# Designing a minibinder against a DUF6894 domain

The target was a DUF6894 domain-containing protein from Belnapia, and the sequence used may be one domain of it.

Target sequence: MPRFFLHVRTDEDLISDPEGSELPDLISAQNEALVGLRQLVADSIRGSRIPVVQQIEIADEVGQILATVRFQDALQSLEADYRR

The starting design was a three-helix minibinder of 87 residues: SEIKRRLRRIIDELLSLLDAVENGEKISKKEVEKKLNELRKELKEVKKEIEEAEEEGEDEEEIEEYKKLALFALMLIYYIYFLLKKQ

Co-folded model of the target and the binder:
């Protein structure tokens, strides 16, 4: 399976994913990034800090950015679930 | 349940506030921040109730639904704060 690296872009820096994840395709990587972004936001409330996570950038093994999952993408997905 | 009703009310108030901010309605930044702080405090209270319900062994499916609603409310709060900072 291909390996994807899910790097976390914050308002201050880029937190690199050193290990990556073996996932079947880019869509699976985007879904993993969406879940991860939601978890990072949920965890940030405990620090009393306004959210620093802006997006997750999905890269391949050579560092090429294949897709970006943004905060507002995750929010829109949750809103769609809520309205369903 | 009471938890679910409180979460839905918080979310609906946040969605209404977001619409007002996005549509350029005449609402002061200070009034928006005040409302956000009130809803954030209430959300913190509800999150404690969710944790207590989970510890008491309330239905796992209901607990997961509460957590999903709480996350949505939290993301709405952060997004509105973000929009206000760009003004």
């Amino acid at each position: 399976m291909p390996r994807f690296f899910l790097h976390v872009r914050t308002d201050e820096d880029l937190i690199s994913d050193p290990e990556g994840s073996e996932l079947p395709d880019l869509i699976s990587a985007q879904n993993e990034a969406l879940v991860g972004l939601r978890q990072l936001v949920a965890d940030s409330i405990r620090g009393s800090r306004i959210p620093v996570v802006q997006q997750i950038e999905i890269a391949d093994e050579v560092g090429q950015i294949l897709a970006t999952v943004r905060f507002q993408d995750a929010l829109q997905s949750l809103e769609a679930d809520y309205r369903r | 349940s009471e938890i679910k009703r409180r979460l839905r009310r918080i979310i609906d108030e946040l969605l209404s506030l977001l619409d007002a901010v996005e549509n350029g309605e005449k609402i002061s930044k200070k009034e928006v921040e005040k409302k956000l702080n009130e809803l954030r405090k209430e959300l913190k209270e509800v999150k404690k109730e969710i944790e207590e319900a989970e510890e008491e062994g309330e239905d796992e499916e209901e607990i997961e639904e509460y957590k999903k609603l709480a996350l949505f409310a939290l993301m709405l709060i952060y997004y509105i704060y973000f929009l206000l900072k760009k003004q």

How each design sat and how well it bound were computed predictions, and nothing was measured.

Binder helix 3 made most of the starting interface, laying leucines, a methionine and aromatic residues against a largely hydrophobic surface that included target V41, I45, F71, L75 and L78. Binder K68 formed a salt bridge with target D81, while helix 1 met target Y82. Each variant was made from the working design, the best so far, and compared with it. Substitutions always refer to the binder.

## Variant 1: L15Y + F72M + L74K

Binder L15, on helix 1, packed against target Y82. On helix 3, F72 touched target L75, L78, E79 and Y82, and L74 touched target I45.

The variant ranked far lower and had no reliable predicted placement. Losing a broad aromatic contact and putting a charge beside an isoleucine could each have hurt, but their effects could not be separated.

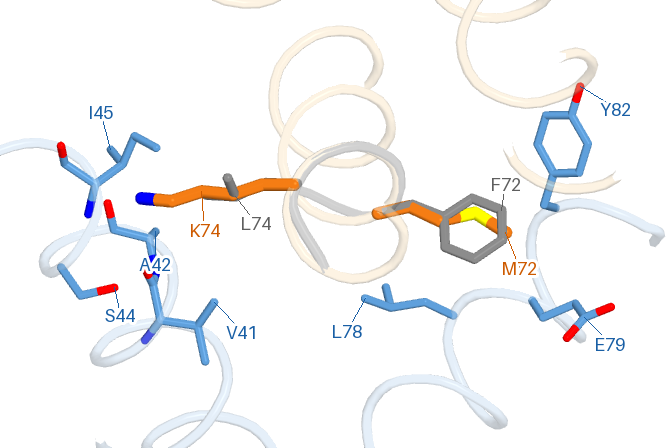
F72M + L74K near target I45, L78 and Y82, with the variant laid onto the earlier pose, old side chains gray, new ones orange and target residues blue. Each close-up shows one of several predicted models, with close polar atoms joined by dashes; the discussion ignores those that don't recur across predictions.

## Variant 2: L71Y + L74K

Both leucines belonged to binder helix 3, where L71 lay against target R38, A42 and L78, and L74 against target I45.

This pair ranked far below the starting design, and its binding position was uncertain. Tyrosine may have been too bulky at 71, and lysine plausibly made a poor partner for the nonpolar target I45.

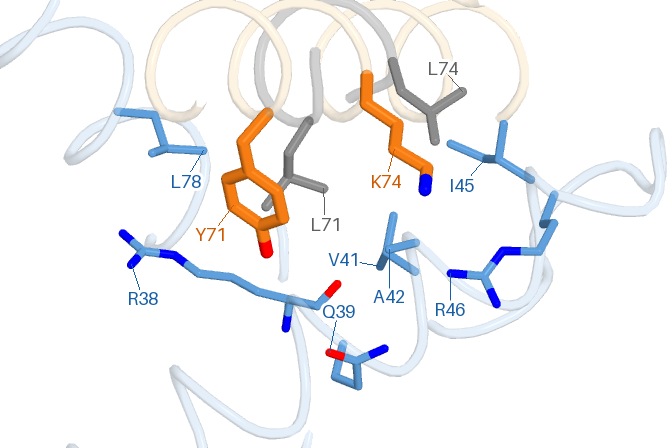
L71Y + L74K with target R38, A42, I45 and L78.

## Variant 3: R8Y + L15K + K68N + L74V

Binder R8 grazed target Y82, and L15 packed on it. K68 touched target L78 and paired with target D81, while L74 met target I45.

The ranking fell sharply, with no dependable arrangement of the complex. Asparagine cannot form a salt bridge and valine reaches less far than leucine, so both ends of the interface may have suffered.

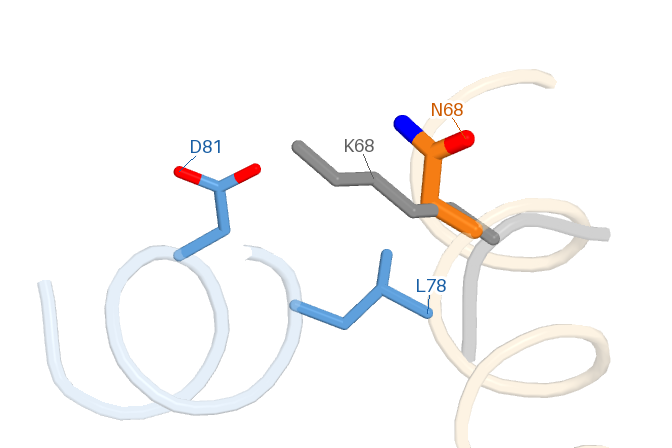
K68N with target L78 and D81.

## Variant 4: I11V + L76V + K85V

Binder I11 rested on target Y82 and L76 on target L75. K85, near the end of helix 3, only brushed target I50.

The variant ranked much lower and could not be placed with confidence. Valine branches close to the backbone and favors helices less than leucine or lysine, so the changes may have unsettled helix 3 as well as shortening side chains.

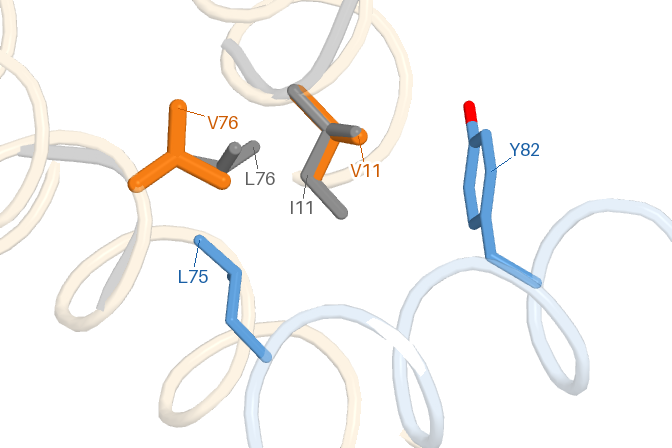
L76V + I11V near target L75 and Y82, with the variant laid onto the earlier pose.

## Variant 5: L76K + F82R

Both sites lay on binder helix 3. L76 packed against target L75, whereas F82 had no consistent partner.

This variant ranked higher and became the working design. Binder K76 still touched target L75 and added a salt bridge to target E79, while R82 hydrogen-bonded to the backbone of target V53. Binder L43 and K44 now met target I45 and M75 reached target V41, although L15 stopped packing on target Y82.

Lysine likely suited 76 because it offers a hydrocarbon stem for packing and a charged tip for pairing. Either substitution, or both, could have produced the gain.

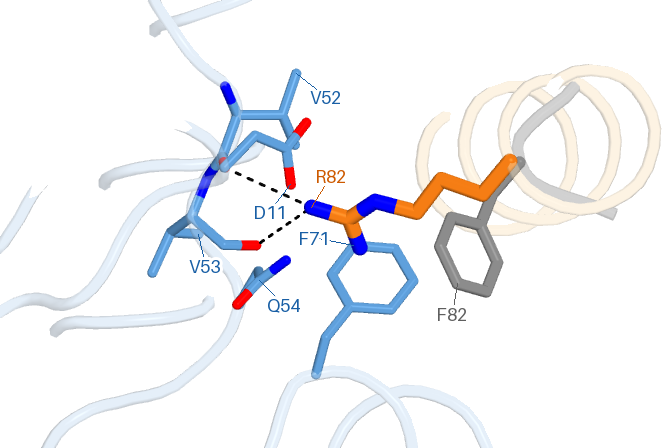
F82R with target V52, V53, Q54 and F71.

## Variant 6: L43H + F72Y + L74H + R82E

Binder L43, on helix 2, touched target I45, and L74 touched target V41 and I45. F72 lay among target L75, L78, E79 and Y82, and R82 bonded to the target V53 backbone.

The result ranked far lower, without a credible binding pose. Histidines made the surface facing target I45 more polar, and glutamate cannot donate a hydrogen bond as arginine does. Both were plausible costs.

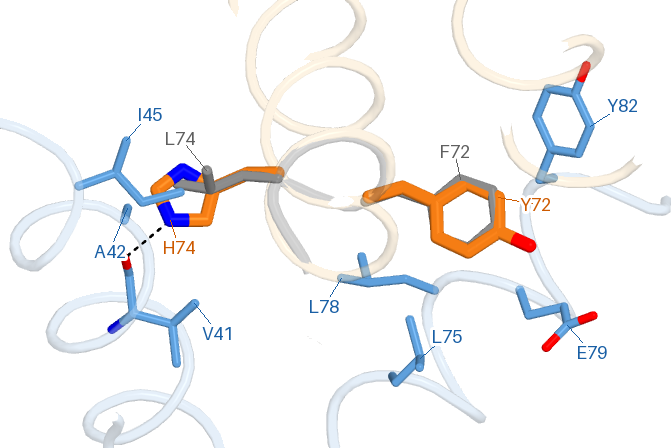
F72Y + L74H with target V41, I45, L75, L78 and Y82.

## Variant 7: D12N + K44F + L71V + L74Q

Binder D12 hydrogen-bonded to target Y82, and K44 touched target I45. L71 packed on target R38, V41, A42 and L78, and L74 on target V41 and I45.

These changes sent the ranking far lower and left the docking unresolved. Shrinking one central leucine and making the other polar may have undermined the packing around target V41.

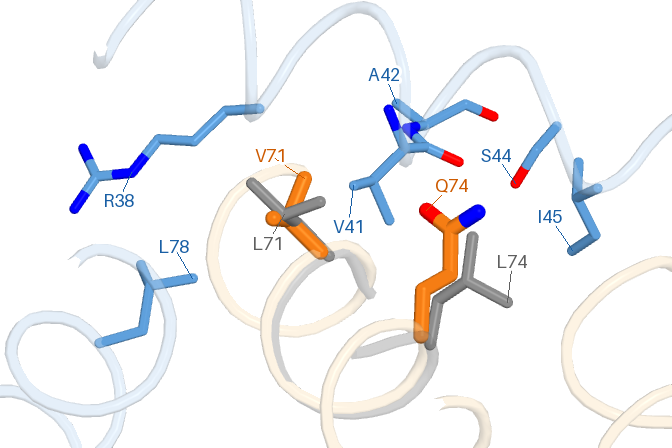
L71V + L74Q near target R38, V41, A42 and I45, with the variant laid onto the earlier pose.

## Variant 8: L15P + L69V + F72L + L74M

Binder L15 lightly touched target E79, Y82 and R83, and L69 packed on target Y82. F72 contacted target L75, L78, E79 and Y82, while L74 covered target V41 and I45.

The variant ranked far lower, and the binder adopted a different pose. Its L72 now lay on target I50 and P51 and its M74 on target L75, while P15 and V69 only skimmed target I45 and I50, respectively. A helix-breaking proline and smaller side chains around target Y82 may have disfavored the original arrangement.

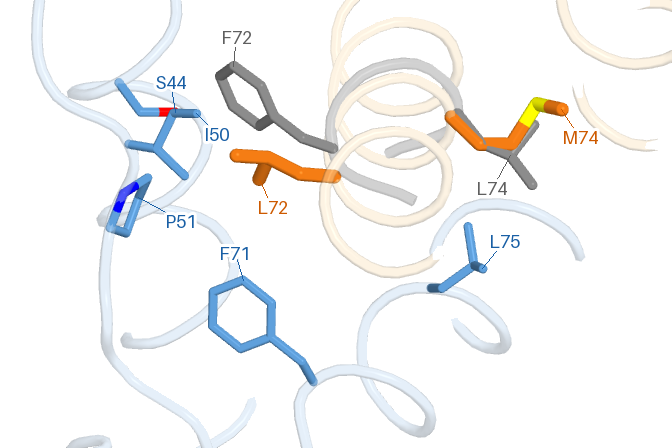
F72L + L74M near target I50, P51 and L75, with the old binder laid onto the new pose.

## Variant 9: R8V + L43M + K47R

Binder R8 made a glancing contact with target Y82. On helix 2, L43 and K47 both packed on target I45, and K47 also hydrogen-bonded to the target A42 backbone.

A much lower ranking followed, with no trustworthy pose. The helix 2 substitutions were chemically mild and R8 was peripheral, so the contacts did not explain the size of the drop.

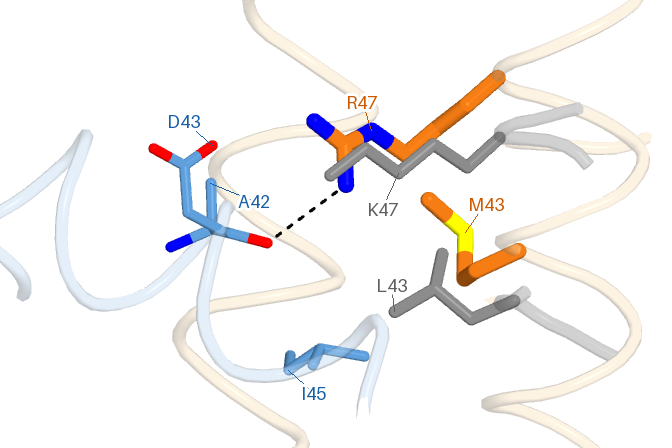
K47R + L43M with target A42, D43 and I45.

## Variant 10: D12P + L43A

Binder D12 supplied a hydrogen bond to target Y82 from helix 1, and L43 packed against target I45 from helix 2.

The pair ranked far lower. P12 scarcely reached target Y82, and A43 had no lasting contact. Binder K47 lost its packing on target I45, and K68 its packing on target L78 and D81. New contacts, from binder R40 and Y78 to target I45 and from M75 to target R38, apparently did not compensate. Proline may also have distorted helix 1.

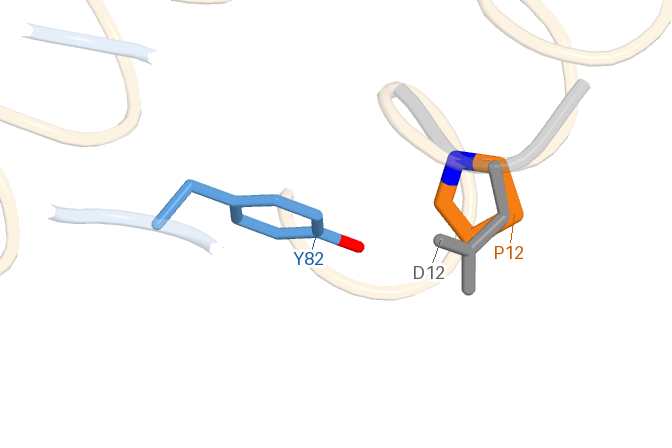
D12P with target Y82.

## Variant 11: K47Q + M75F + K76R

Binder K47 touched target I45 and bonded to the target A42 backbone. M75 sat among target V41, F71, A74 and L75, while K76 packed on target L75 and paired with target E79.

This combination ranked far below the working design and gave no convincing placement. The contacts offered no clear reason, since 75 stayed hydrophobic and 76 stayed positive, and no single substitution could be blamed.

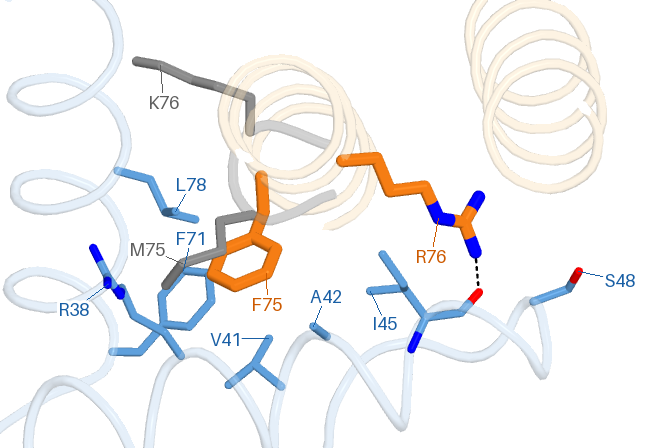
M75F + K76R with target R38, V41, F71 and L78.

## Variant 12: S28N + K68F + Y78S + R82M

Binder S28 lay in a loop with no regular target contact. K68 touched target L78 and paired with target D81. Y78 packed on target V41, V52 and F71 and hydrogen-bonded to target S44, and R82 bonded to the target V53 backbone.

The variant ranked far lower, its position on the target undetermined. It gave up the chemistry for several polar links, and serine probably left too little side chain to pack at 78.

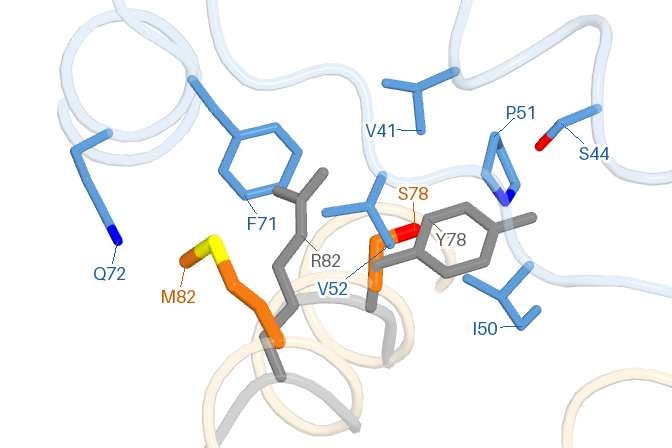
Y78S + R82M with target V41, S44, V52 and F71.

## Variant 13: L43Y + K44R + Y78K

Binder L43 and K44 both leaned on target I45. Y78 contacted target V41, V52 and F71 and hydrogen-bonded to target S44.

The ranking came out much lower, and no pose was well supported. Lysine at 78 would have brought a charge into mostly nonpolar surroundings, though the helix 2 changes could also have contributed.

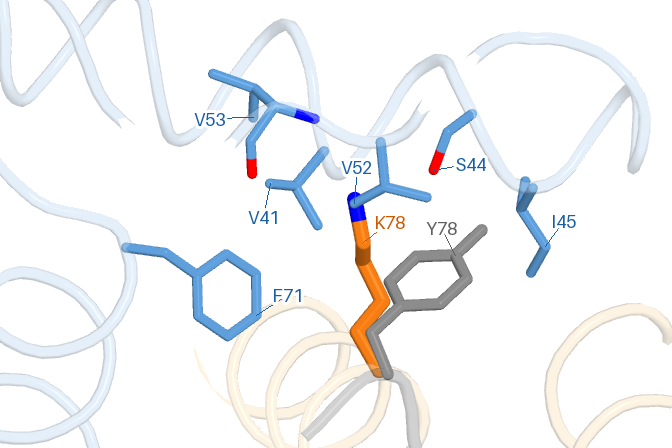
Y78K near target V41, S44, V52 and F71, with the variant laid onto the earlier pose.

## Variant 14: K44F + K68G + L74I + Y79I

Binder K44 met target I45, and K68 met target L78 and D81. L74 packed on target V41 and I45, and Y79 on target L75.

The variant ranked far lower and lacked a reliable docking. Glycine removed the charge that paired with target D81 and, together with the new isoleucines, may have made helix 3 less stable.

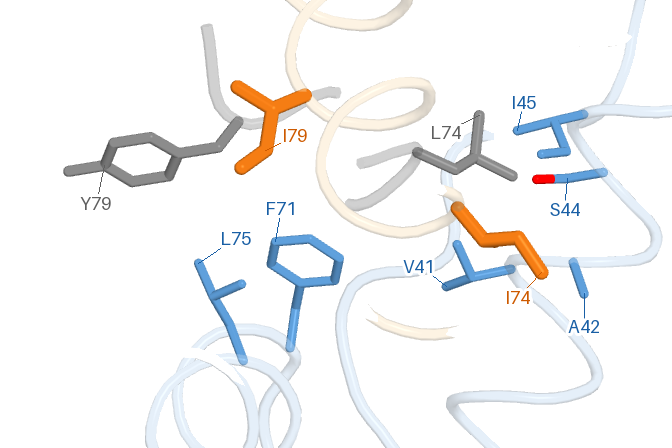
L74I + Y79I with target V41, I45, F71 and L75.

## Variant 15: R40Y + E51D + M75F + Y78I

On binder helix 2, R40 hydrogen-bonded to the target S44 backbone, and E51 had no steady partner. On helix 3, M75 touched target V41, F71, A74 and L75, while Y78 packed on target V41, V52 and F71 and bonded to target S44.

This set ranked higher and was carried forward as the working design. Binder F75 kept the methionine's partners and added target R38 and L78, while I78 packed on target P51 and F71. Y40 touched the target only lightly, and D51 had no consistent contact. Packing was lost between binder K68 and target L78, binder L71 and target V41, and binder L74 and target I45.

Phenylalanine probably filled the hydrophobic site more fully. Since M75F also appeared in variant 11, any benefit seemed to depend on context, perhaps on room left by the smaller I78.

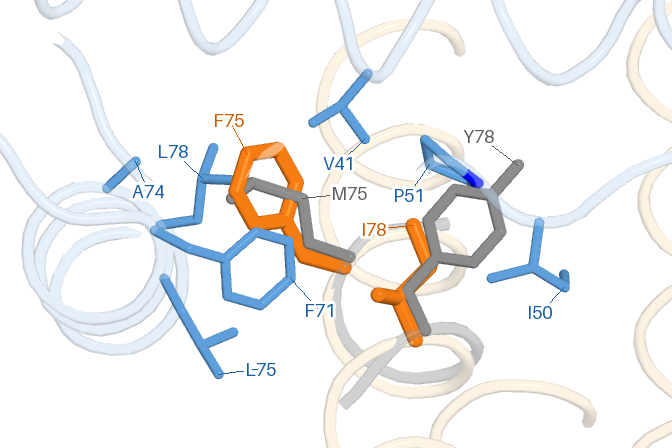
M75F + Y78I with target V41, P51, F71, L75 and L78.

## Variant 16: D12E + L39F + K47V

Binder D12 hydrogen-bonded to target Y82. On helix 2, L39 made no regular target contact, and K47 packed on target I45.

The variant ranked higher, and all three substitutions entered the working design. E12 kept the hydrogen bond, V47 kept the packing, and F39 remained off the interface. Binder D51 gained a salt bridge to target R46, and Y40 and L74 now packed on target I45, while Y81 lost target I50. The gain may have come from helix 2 settling more closely around target I45 and R46.

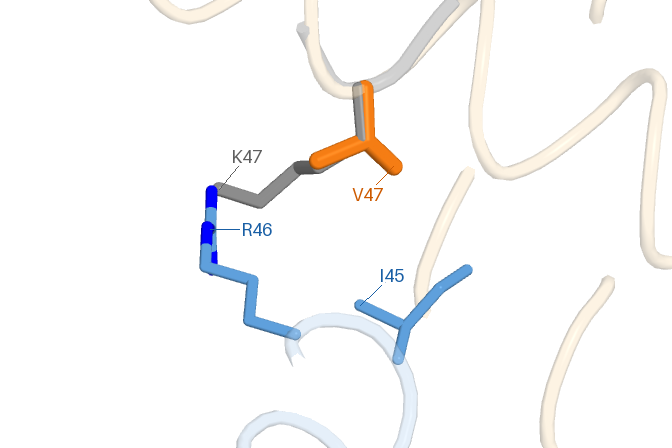
K47V with target I45 and R46.

## Variant 17: L71M + K85R

Binder L71 packed on target R38, A42 and L78. Further along helix 3, K85 had no stable contact.

The pair ranked lower. M71 kept target R38 and L78 but lost A42, while R85 formed a salt bridge with target D11. Branched leucine may have fitted better than flexible methionine, and the added charge pair did not secure a net gain.

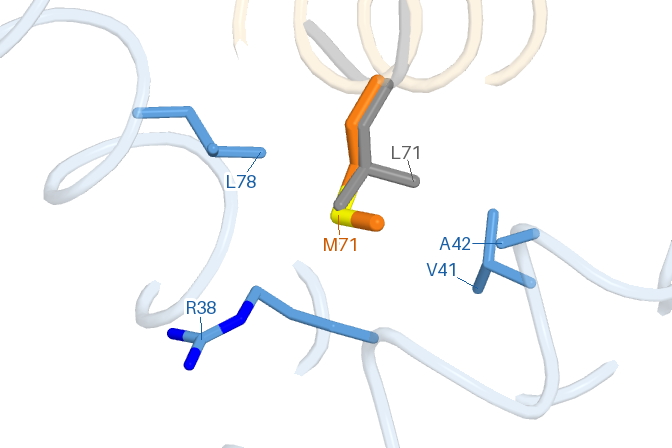
L71M with target R38, V41, A42 and L78.

## Variant 18: R8S + I11R + D51G + K68R

Binder R8 brushed target Y82, and I11 packed on it. Binder D51 and K68 formed salt bridges with target R46 and D81, respectively.

The variant ranked far lower, and both salt bridges disappeared. S8 and G51 had no steady contacts, R11 only grazed target R84, and R68 turned to target Y82, with packing and a backbone hydrogen bond. Binder E12 lost its bond to target Y82, and K76 its packing on target L75. Binder Y40 gained target G47 and I50, and Y81 regained target I50, but the losses apparently mattered more.

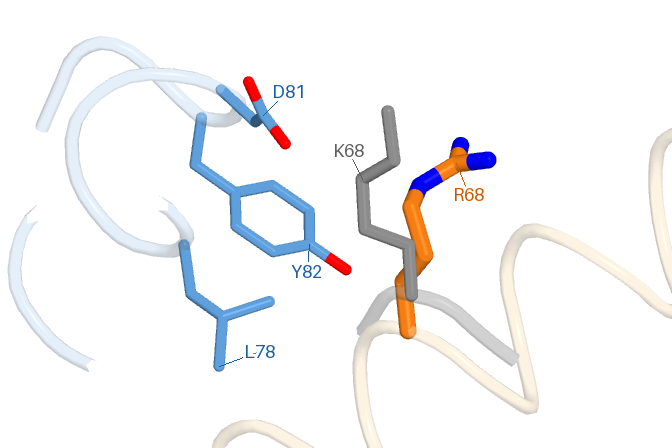
K68R with target L78, D81 and Y82.

## Variant 19: R8E + K68L + F72Y + F75M

Binder R8 barely reached target Y82, and K68 paired with target D81. F72 packed on target L75, L78, E79 and Y82, and F75 on target L37, R38, V41, F71, A74, L75 and L78.

These substitutions ranked lower than the working design. E8 still grazed target Y82 and Y72 kept the same partners, but L68 only skimmed target L78, and M75 held just target F71, A74 and L75. Binder V47 gained target R46, and L71 regained target V41. The lost salt bridge and narrower packing at 75 were the likeliest costs.

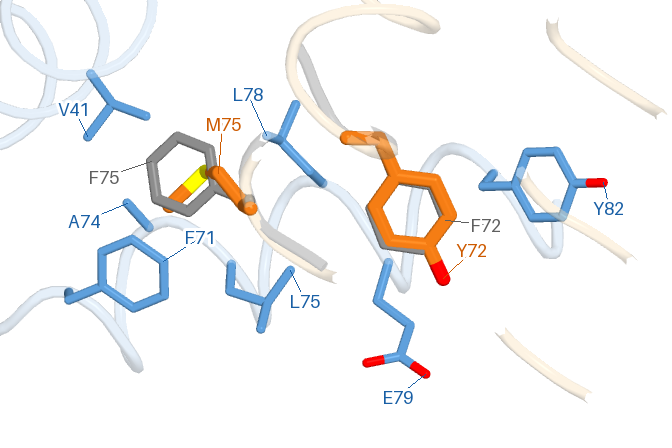
F75M + F72Y with target V41, F71, L75, L78 and Y82.

## The final design and what the target wants

Variant 16 was the best overall. It ranked far higher than the start, with a confidently predicted interface, and carried D12E + L39F + R40Y + K47V + E51D + M75F + L76K + Y78I + F82R.

Final sequence: SEIKRRLRRIIEELLSLLDAVENGEKISKKEVEKKLNEFYKELKEVVKEIDEAEEEGEDEEEIEEYKKLALFALFKIIYIYRLLKKQ

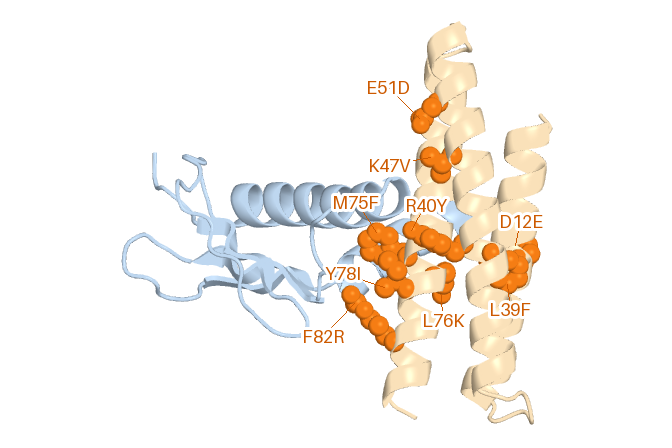
The final complex, with the target pale blue, the binder pale orange and side chains that differ from the start as orange spheres.

Because substitutions always came in groups, preferences at single positions remained inferences. The predictions favored a hydrophobic center on binder helix 3, with L71, F72, L74, F75, I78 and Y79 covering the surface around target V41, F71, L75 and L78. Phenylalanine at 75, accompanied by isoleucine at 78, packed especially widely. Binder Y40, L43, K44 and V47 gathered around target I45, while I11 and L69 packed on target Y82.

Around that center, the predictions favored matched polar groups: binder K68 for target D81, K76 for target E79 and D51 for target R46, with hydrogen bonds from binder E12 to target Y82 and from R82 to the target V53 backbone.

They disfavored variants with proline or glycine in the helices, polar or charged side chains at binder 74 or 78, or a replacement for binder L71 or K68. Every variant that changed binder L74 ranked far lower, even with another hydrophobic residue there, so the predictions favored keeping that leucine.